# Fitting a helical minibinder to a Streptomyces endonuclease domain

A tryptophan, offering the broadest ring system of any amino acid, stood on a helix of the target, an endonuclease domain-containing protein from Streptomyces. A second tryptophan lay a short way along the chain, and loops supplied further nonpolar side chains.

The target sequence, possibly one domain of the protein: MYWCTCCQQELPLSDFRVDGQRGLPRSQCRLCAGIDLRAAKHQRSFIEILRLFKHQGFKCALCPVVHEHENGLHLDHDHKCCPNKGESCGKCIRGLLCWGCNAGAIPWYERIRGVHLPYEPLESYLDRPPALVIGLITRDA

The starting design, a 67-residue minibinder: GRRREARRRLVREAIRRLRRFIRLLRRLLRRVLRSPDGRGTARHRSRIQEYRYSIEFAESFIAALEQ

The two are predicted to dock like this:
């Protein structure tokens, strides 16, 4: 077990990145390091991103499968607002999605949205994403 | 009309891309299921679940698009 200085928990080695030079775990677990990275990339604070994780129960916003481990959730954002992958102004973030939803379902649905009949749950997610529900972003018409 | 034809073209392309994605996911799923590395870990279980769900979701989405 190793200590995460950020969340102040003892966690197994598998929850840490390991320095290849010394074989020792980093001071933050993967989850906390990931929250810091997402916060920095999306002009948000650690606490704001953590609130989003907690609101979603550390699960994908679209995936019904219960995950025992929440590594690999991606912070989705509107690429029409901020075209670069993995970073944004923070005002266009939507929610946390697994790789399949973030790379597949959402981008492909957005291409046909308004052209084809609405498809749930994708339409509901885009209409009221978790970031909007908890007040991290506002809707401006 | 032109609008209906444009819609059908976009839908057909989406279906083709989703089918390619499903083929990739099935290969990844087979590989992870046969791998001894990481077996029994939460990360390994989550990866399997994600691939399975992504396949099921993509298949349901294709079915909806074909209607």
């Amino acid at each position: 077990m190793y200590w995460c200085t950020c969340c102040q928990q003892e966690l197994p080695l598998s929850d840490f990145r390991v320095d290849g030079q010394r074989g020792l775990p980093r001071s933050q677990c993967r989850l906390c390091a990931g929250i810091d990275l997402r916060a920095a990339k999306h002009q948000r604070s650690f606490i704001e991103i953590l609130r989003l994780f907690k609101h979603q129960g550390f699960k994908c916003a679209l995936c019904p499968v219960v995950h025992e481990h929440e590594n690999g959730l991606h912070l989705d954002h509107d690429h029409k607002c901020c075209p670069n992958k993995g970073e944004s102004c923070g005002k266009c973030i939507r929610g946390l999605l697994c790789w399949g939803c973030n790379a597949g379902a959402i981008p492909w649905y957005e291409r046909i949205r308004g052209v084809h009949l609405p498809y749930e749950p994708l339409e509901s997610y885009l209409d009221r994403p978790p970031a909007l529900v908890i007040g991290l972003i506002t809707r401006d018409a | 009309g032109r609008r209906r034809e444009a819609r059908r073209r976009l839908v057909r392309e989406a279906i083709r891309r989703l089918r390619r994605f499903i083929r990739l996911l099935r290969r990844l799923l087979r590989r992870v299921l046969r791998s001894p590395d990481g077996r029994g870990t939460a990360r390994h279980r989550s990866r399997i679940q994600e691939y399975r769900y992504s396949i099921e979701f993509a298949e349901s989405f294709i079915a909806a698009l074909e209607q």

All structures and effects on binding described here came from computation, and none from measurement. Each mutant was made from the baseline, meaning the best design at that point, and its substitutions were carried forward only if it became the new baseline.

## Positions along the binder's two helices

The first mutant, Y53H, was expected to leave affinity about the same. It exchanged a phenol ring on the binder's second helix for a smaller, more polar imidazole. Neither the starting design nor the mutant could be placed reliably on the target, so there were no contacts to compare.

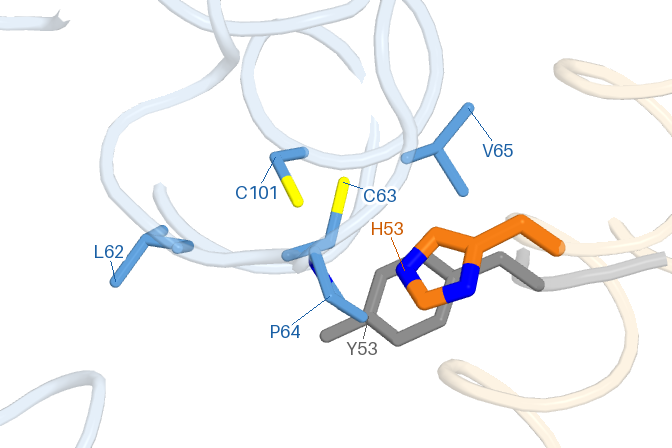
Y53H near target L62, C63, P64, V65 and C101, with the old side chain gray, the new one orange and target residues blue. Throughout, dashed lines are the polar contacts of just the one model drawn; the text follows the consensus of the predictions, so the two can differ.

L10F + F61Q was expected to reduce affinity. The first helix gained an aromatic ring, while the second traded one for a polar amide. The binding geometry remained uncertain, and the loss could not be assigned to either substitution.

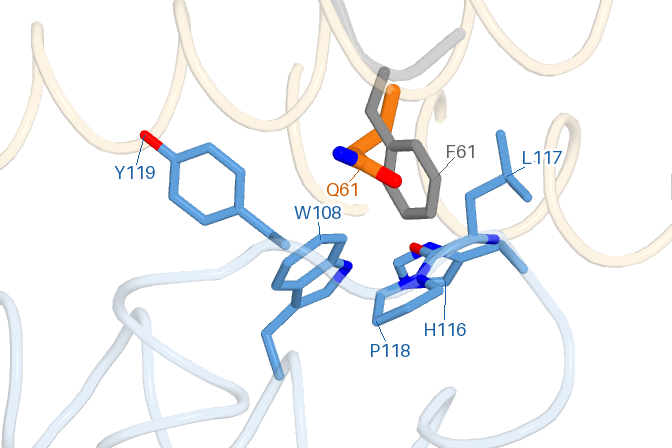
F61Q with target W108, H116 and Y119, the old binder superimposed on the new pose.

With S46T + Y53F, predicted affinity hardly moved. Both were conservative substitutions on the second helix, one adding a methyl group and the other removing a hydroxyl. The binder still had no well-defined position on the target.

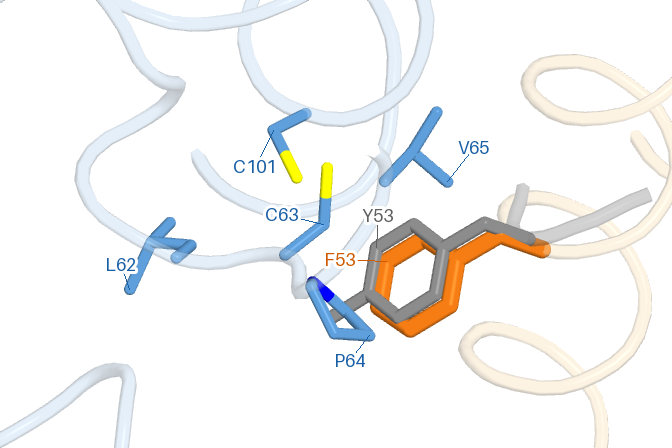
Y53F beside target L62, C63, P64, V65 and C101.

A reduction in affinity was expected for R43V + F61N. Valine removed a positive charge from the second helix, and asparagine replaced a large nonpolar ring. Both residues are relatively poor helix formers, which may have contributed, but no dependable arrangement of the complex was available to explain the result.

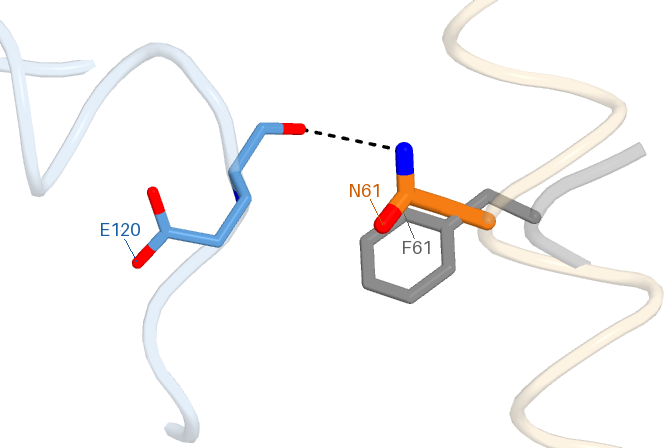
F61N and target E120, with the old binder overlaid on the new pose.

R17M made no appreciable difference to expected affinity. Methionine kept a long, flexible side chain on the first helix while dropping the charge, and the binder's placement stayed unresolved.

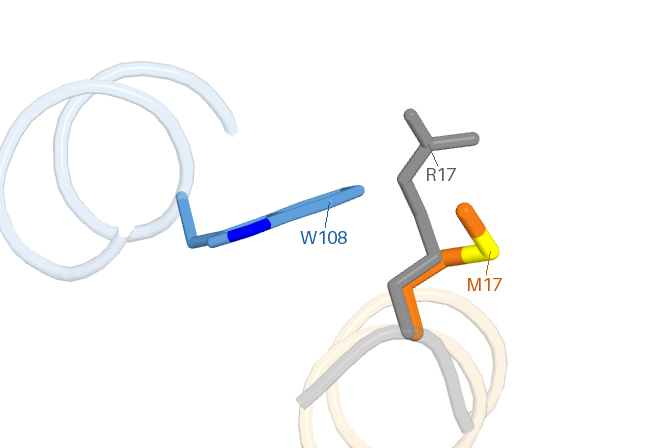
R17M next to target W108.

R43Y was predicted to leave affinity much as it was. An aromatic ring in place of this second-helix arginine did not settle the binder onto the target, and the starting design remained the baseline.

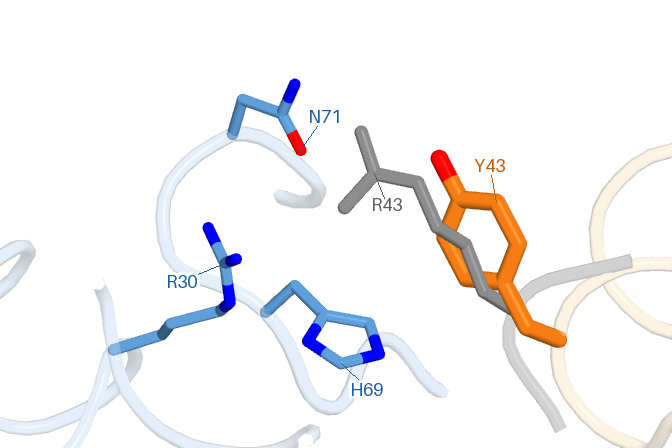
R43Y with target R30, H69 and N71.

## Around target I112, V115 and Y119

S60N was expected to enhance affinity, and this mutant became the baseline. The binder now took up a well-defined position, in which N60 on its second helix just grazed Y119 in a target loop. An amide reaches farther than a serine hydroxyl, but so marginal a contact did not explain the improvement.

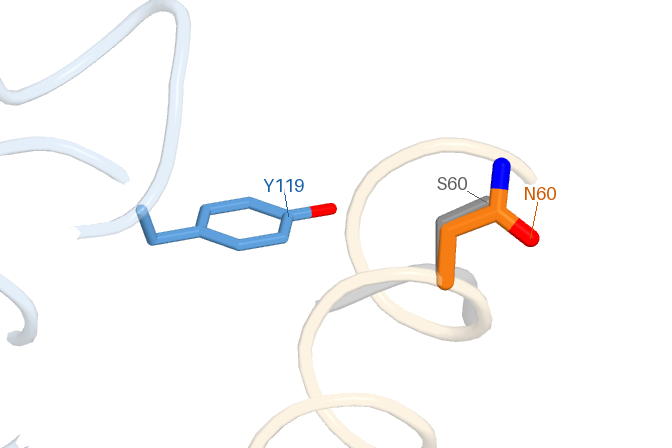
S60N beside target Y119.

L65F was expected to reduce affinity sharply. In the baseline, L65, near the end of the binder's second helix, rested against target I112 and H116; with phenylalanine, the binder could no longer be placed reliably. Both side chains are hydrophobic, so shape was the likelier problem: a large, rigid ring may not have fitted where a branched leucine did.

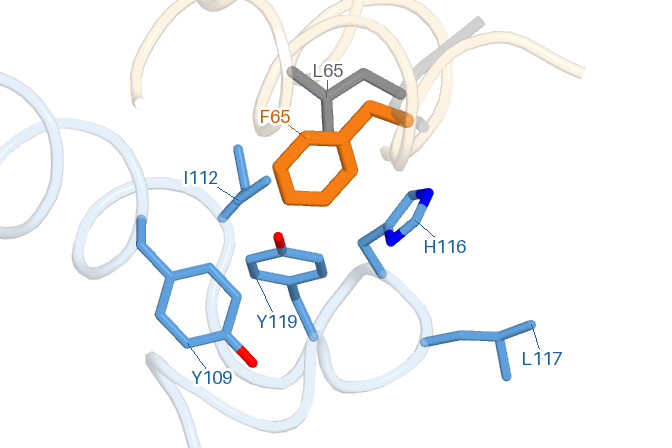
L65F among target Y109, I112, H116 and Y119.

For F61I, the prediction was reduced affinity. Binder F61 had nestled among target Y109, I112, Y119 and L122, and the binding geometry became uncertain without it. Isoleucine preserved the nonpolar character but probably lacked the reach and flat face needed to meet both tyrosines. The earlier losses with F61Q and F61N fitted a need for the ring, although each had come with another substitution.

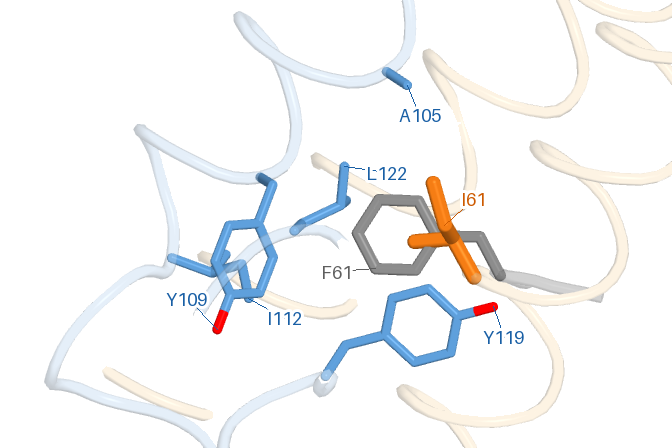
F61I amid target A105, Y109, I112, Y119 and L122.

R7Y, on the first helix, was expected to reduce affinity. Binder R7 had lain against target V115, whereas the mutant had no settled placement. Arginine can lay its methylene groups on a nonpolar surface while keeping its charged tip in water, and the stiffer tyrosine may have been unable to follow the same path.

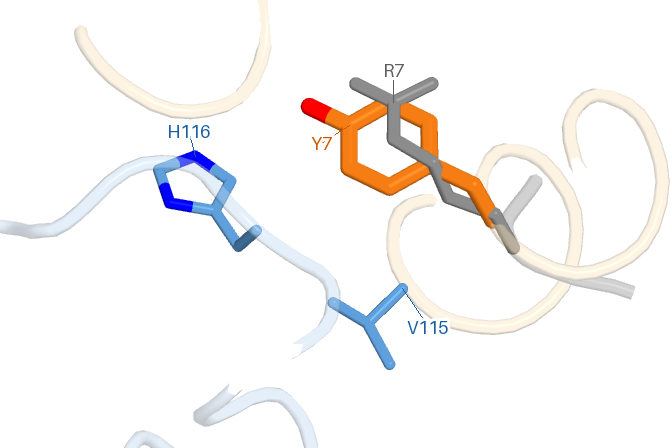
R7Y near target V115 and H116.

A large reduction in affinity was expected from N60Q + L65F. The light touch of binder N60 on target Y119 and the packing of binder L65 against target I112 and H116 gave way to an ill-defined complex. L65F alone had already caused a large predicted loss, so the effect of lengthening the amide at position 60 could not be judged. The baseline still carried only S60N.

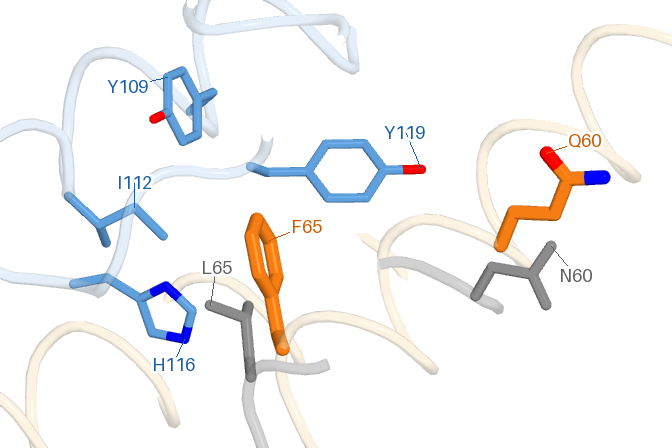
N60Q + L65F with target Y109, I112, H116 and Y119.

## The first helix and target W108

R17N was expected to enhance affinity and joined S60N in the baseline. Arginine and asparagine both lay against target W108, so the contact survived with a shorter, uncharged side chain. Elsewhere, binder R7 gained a hydrogen bond to the backbone of target V115. The smaller residue may have let the first helix sit more favorably. R17M had also removed the charge, without benefit, but in a binder that lacked a defined placement.

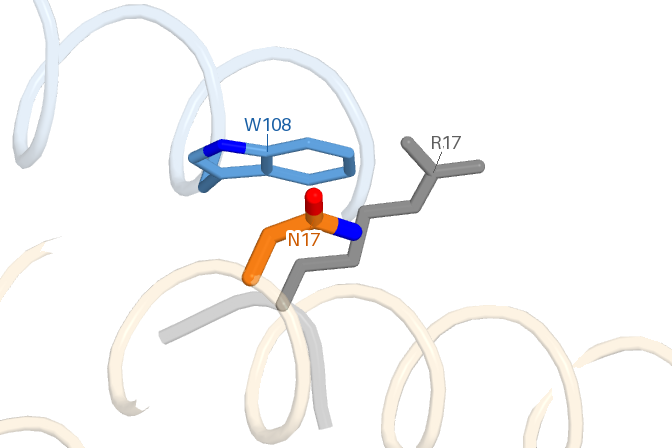
R17N alongside target W108.

N17E was predicted to reduce affinity, so N17 stayed. Glutamate still met target W108, and the contacts alone did not account for the loss. One plausible reading was that a carboxylate, which is costly to shield from water, suited the electron-rich indole less well than a neutral amide did.

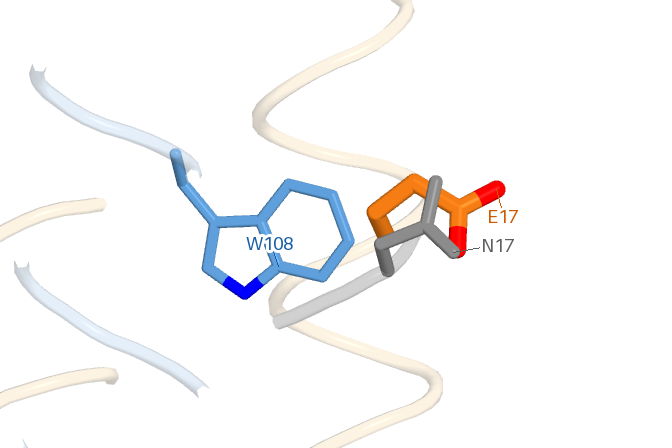
N17E alongside target W108.

## The second helix near target V65, H69 and W99

R43E + E50M was expected to enhance affinity greatly, and both substitutions entered the baseline. Binder R43 had touched target H69 while sitting close to the like charge of target R30. Glutamate kept the histidine contact and removed that pairing. Binder E50 had lain against target V65 and C98 and formed hydrogen bonds to the backbone of target W99 and G100. Methionine gave up those bonds and packed against V65, C98 and W99.

Relief of charge repulsion and a better match to a nonpolar patch were both reasonable explanations, but neither substitution was tested alone. The wider interface also shifted. Binder V11 gained contact with target H116, and binder F57 with target L62. Binder L24 and Y51 lost contact with target W99, and binder Y53 lost its hydrogen bond to the target L62 backbone. A design could thus shed hydrogen bonds and still improve in predicted affinity.

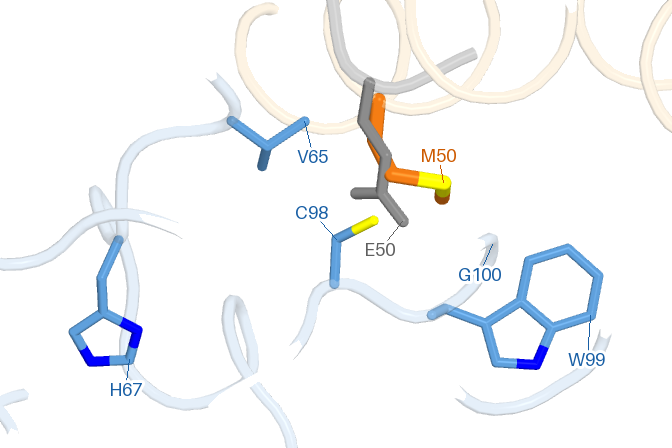
E50M among target V65, H67, C98, W99 and G100.

## The first helix beside target I112 and V115

L10I left expected affinity essentially unchanged and was not kept. Binder L10 had contacted target V115, whereas isoleucine leaned on target I112, and binder F57 lost its contact with target Y119. Exchanging one aliphatic contact for another appeared to be a roughly even trade.

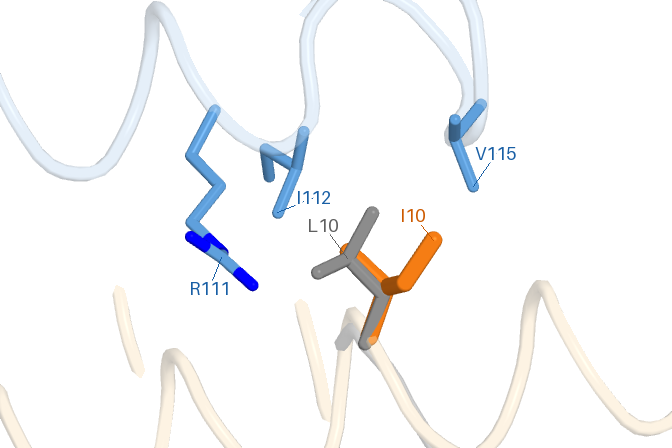
L10I near target R111, I112 and V115.

No real change in affinity was expected for L10I + R47K, and the baseline stood. Binder I10 again met target I112 in place of V115, and binder Y51 regained contact with target W99. Position 47, on the second helix, made no lasting contact as arginine or lysine, which probably explained why this charge-preserving substitution was tolerated.

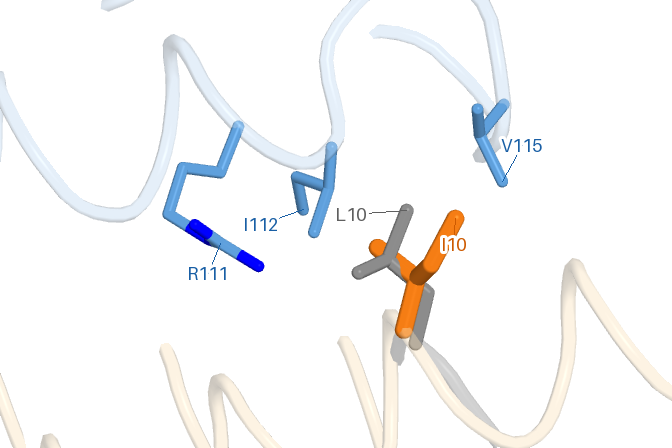
L10I in the double mutant, with target R111, I112 and V115.

## The second helix along the target loop at P64 and V65

S46Y + Y53M was expected to have little effect on affinity, and neither substitution was retained. Binder S46 had only brushed target V66 and H69. Tyrosine reached target V65, H69 and G72 and formed a hydrogen bond to the G72 backbone. At binder position 53, methionine covered target P64 and V65 as tyrosine had. The added contacts brought no net predicted gain, either because they were worth little or because the substitutions offset each other.

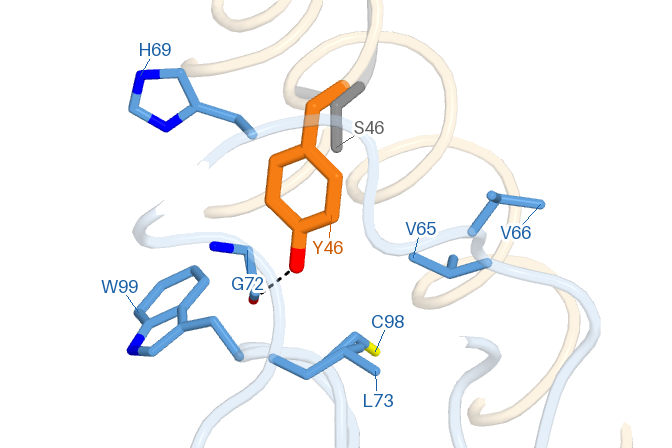
S46Y with target V65, V66, H69 and G72.

Y53N + A58I was expected to enhance affinity and became the baseline. Binder N53 kept the contact with target P64 and V65 despite its smaller size. Binder A58 had made no persistent contact, while isoleucine lightly touched target G100 and A105, small residues that leave room for an approaching side chain. Binder Q49 gained packing against target V66, and binder F57 gained target C101 while losing Y119. A salt bridge between binder E13 and target R111 disappeared. Less bulk at one position and more at the other may have reseated the second helix, but the credit could not be divided between them.

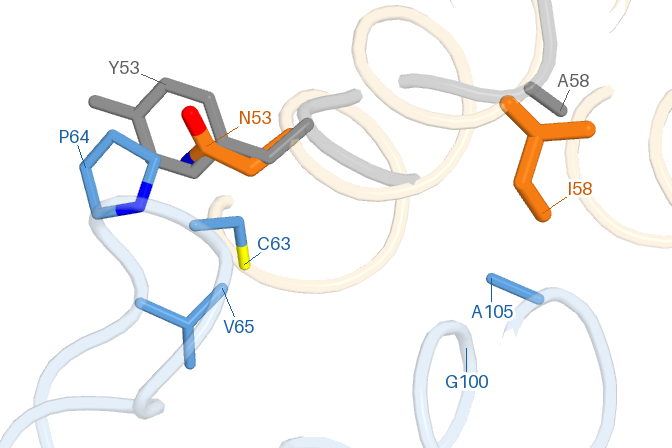
Y53N + A58I with target C63, P64, V65, G100 and A105.

## The whole interface

The best design overall carried R17N + R43E + E50M + Y53N + A58I + S60N. Together these substitutions were expected to enhance affinity greatly over the starting design, and the interface was modelled with confidence.

Its sequence: GRRREARRRLVREAIRNLRRFIRLLRRLLRRVLRSPDGRGTAEHRSRIQMYRNSIEFIENFIAALEQ

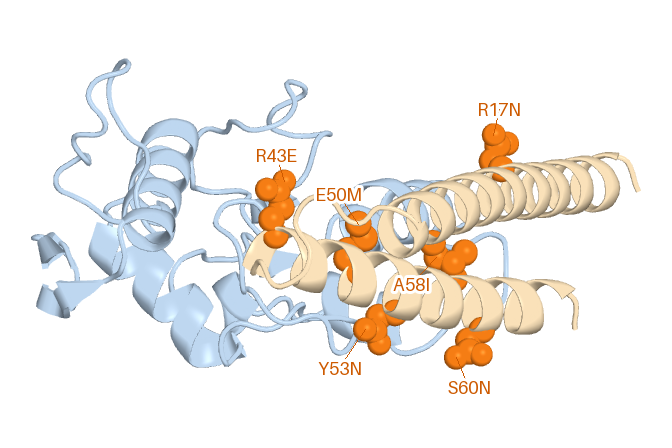
The whole final complex, with the target pale blue, the binder pale orange and the side chains that differ from the start as orange spheres.

The predictions favored a largely nonpolar binder face spread over both helices. On the first, E13, A14, N17 and L18 gathered around target W108, while binder F21, L25 and L28 covered target W99. Binder R7, L10 and V11 met target V115, I112 and H116, respectively. On the second helix, F57 bridged target L62, C63, C101, A105, P121 and L122. Toward the edge, binder R45 formed a salt bridge with target E68, and binder Q49 a hydrogen bond with the target V66 backbone. Most of these positions were never varied, so their roles rested on modelled contacts alone.

Among the binder positions that were varied, the predictions favored an aromatic ring at 61 against target Y109 and Y119, leucine at 65 against target I112 and H116, a flexible arginine at 7, and small neutral amides at 17 and 60. Glutamate at 43 with methionine at 50 was favored as a pair, as was asparagine at 53 with isoleucine at 58. Position 10 accepted either leucine or isoleucine. The predictions argued against an aromatic ring at 7 or 65, a negative charge at 17, and giving up the ring at 61.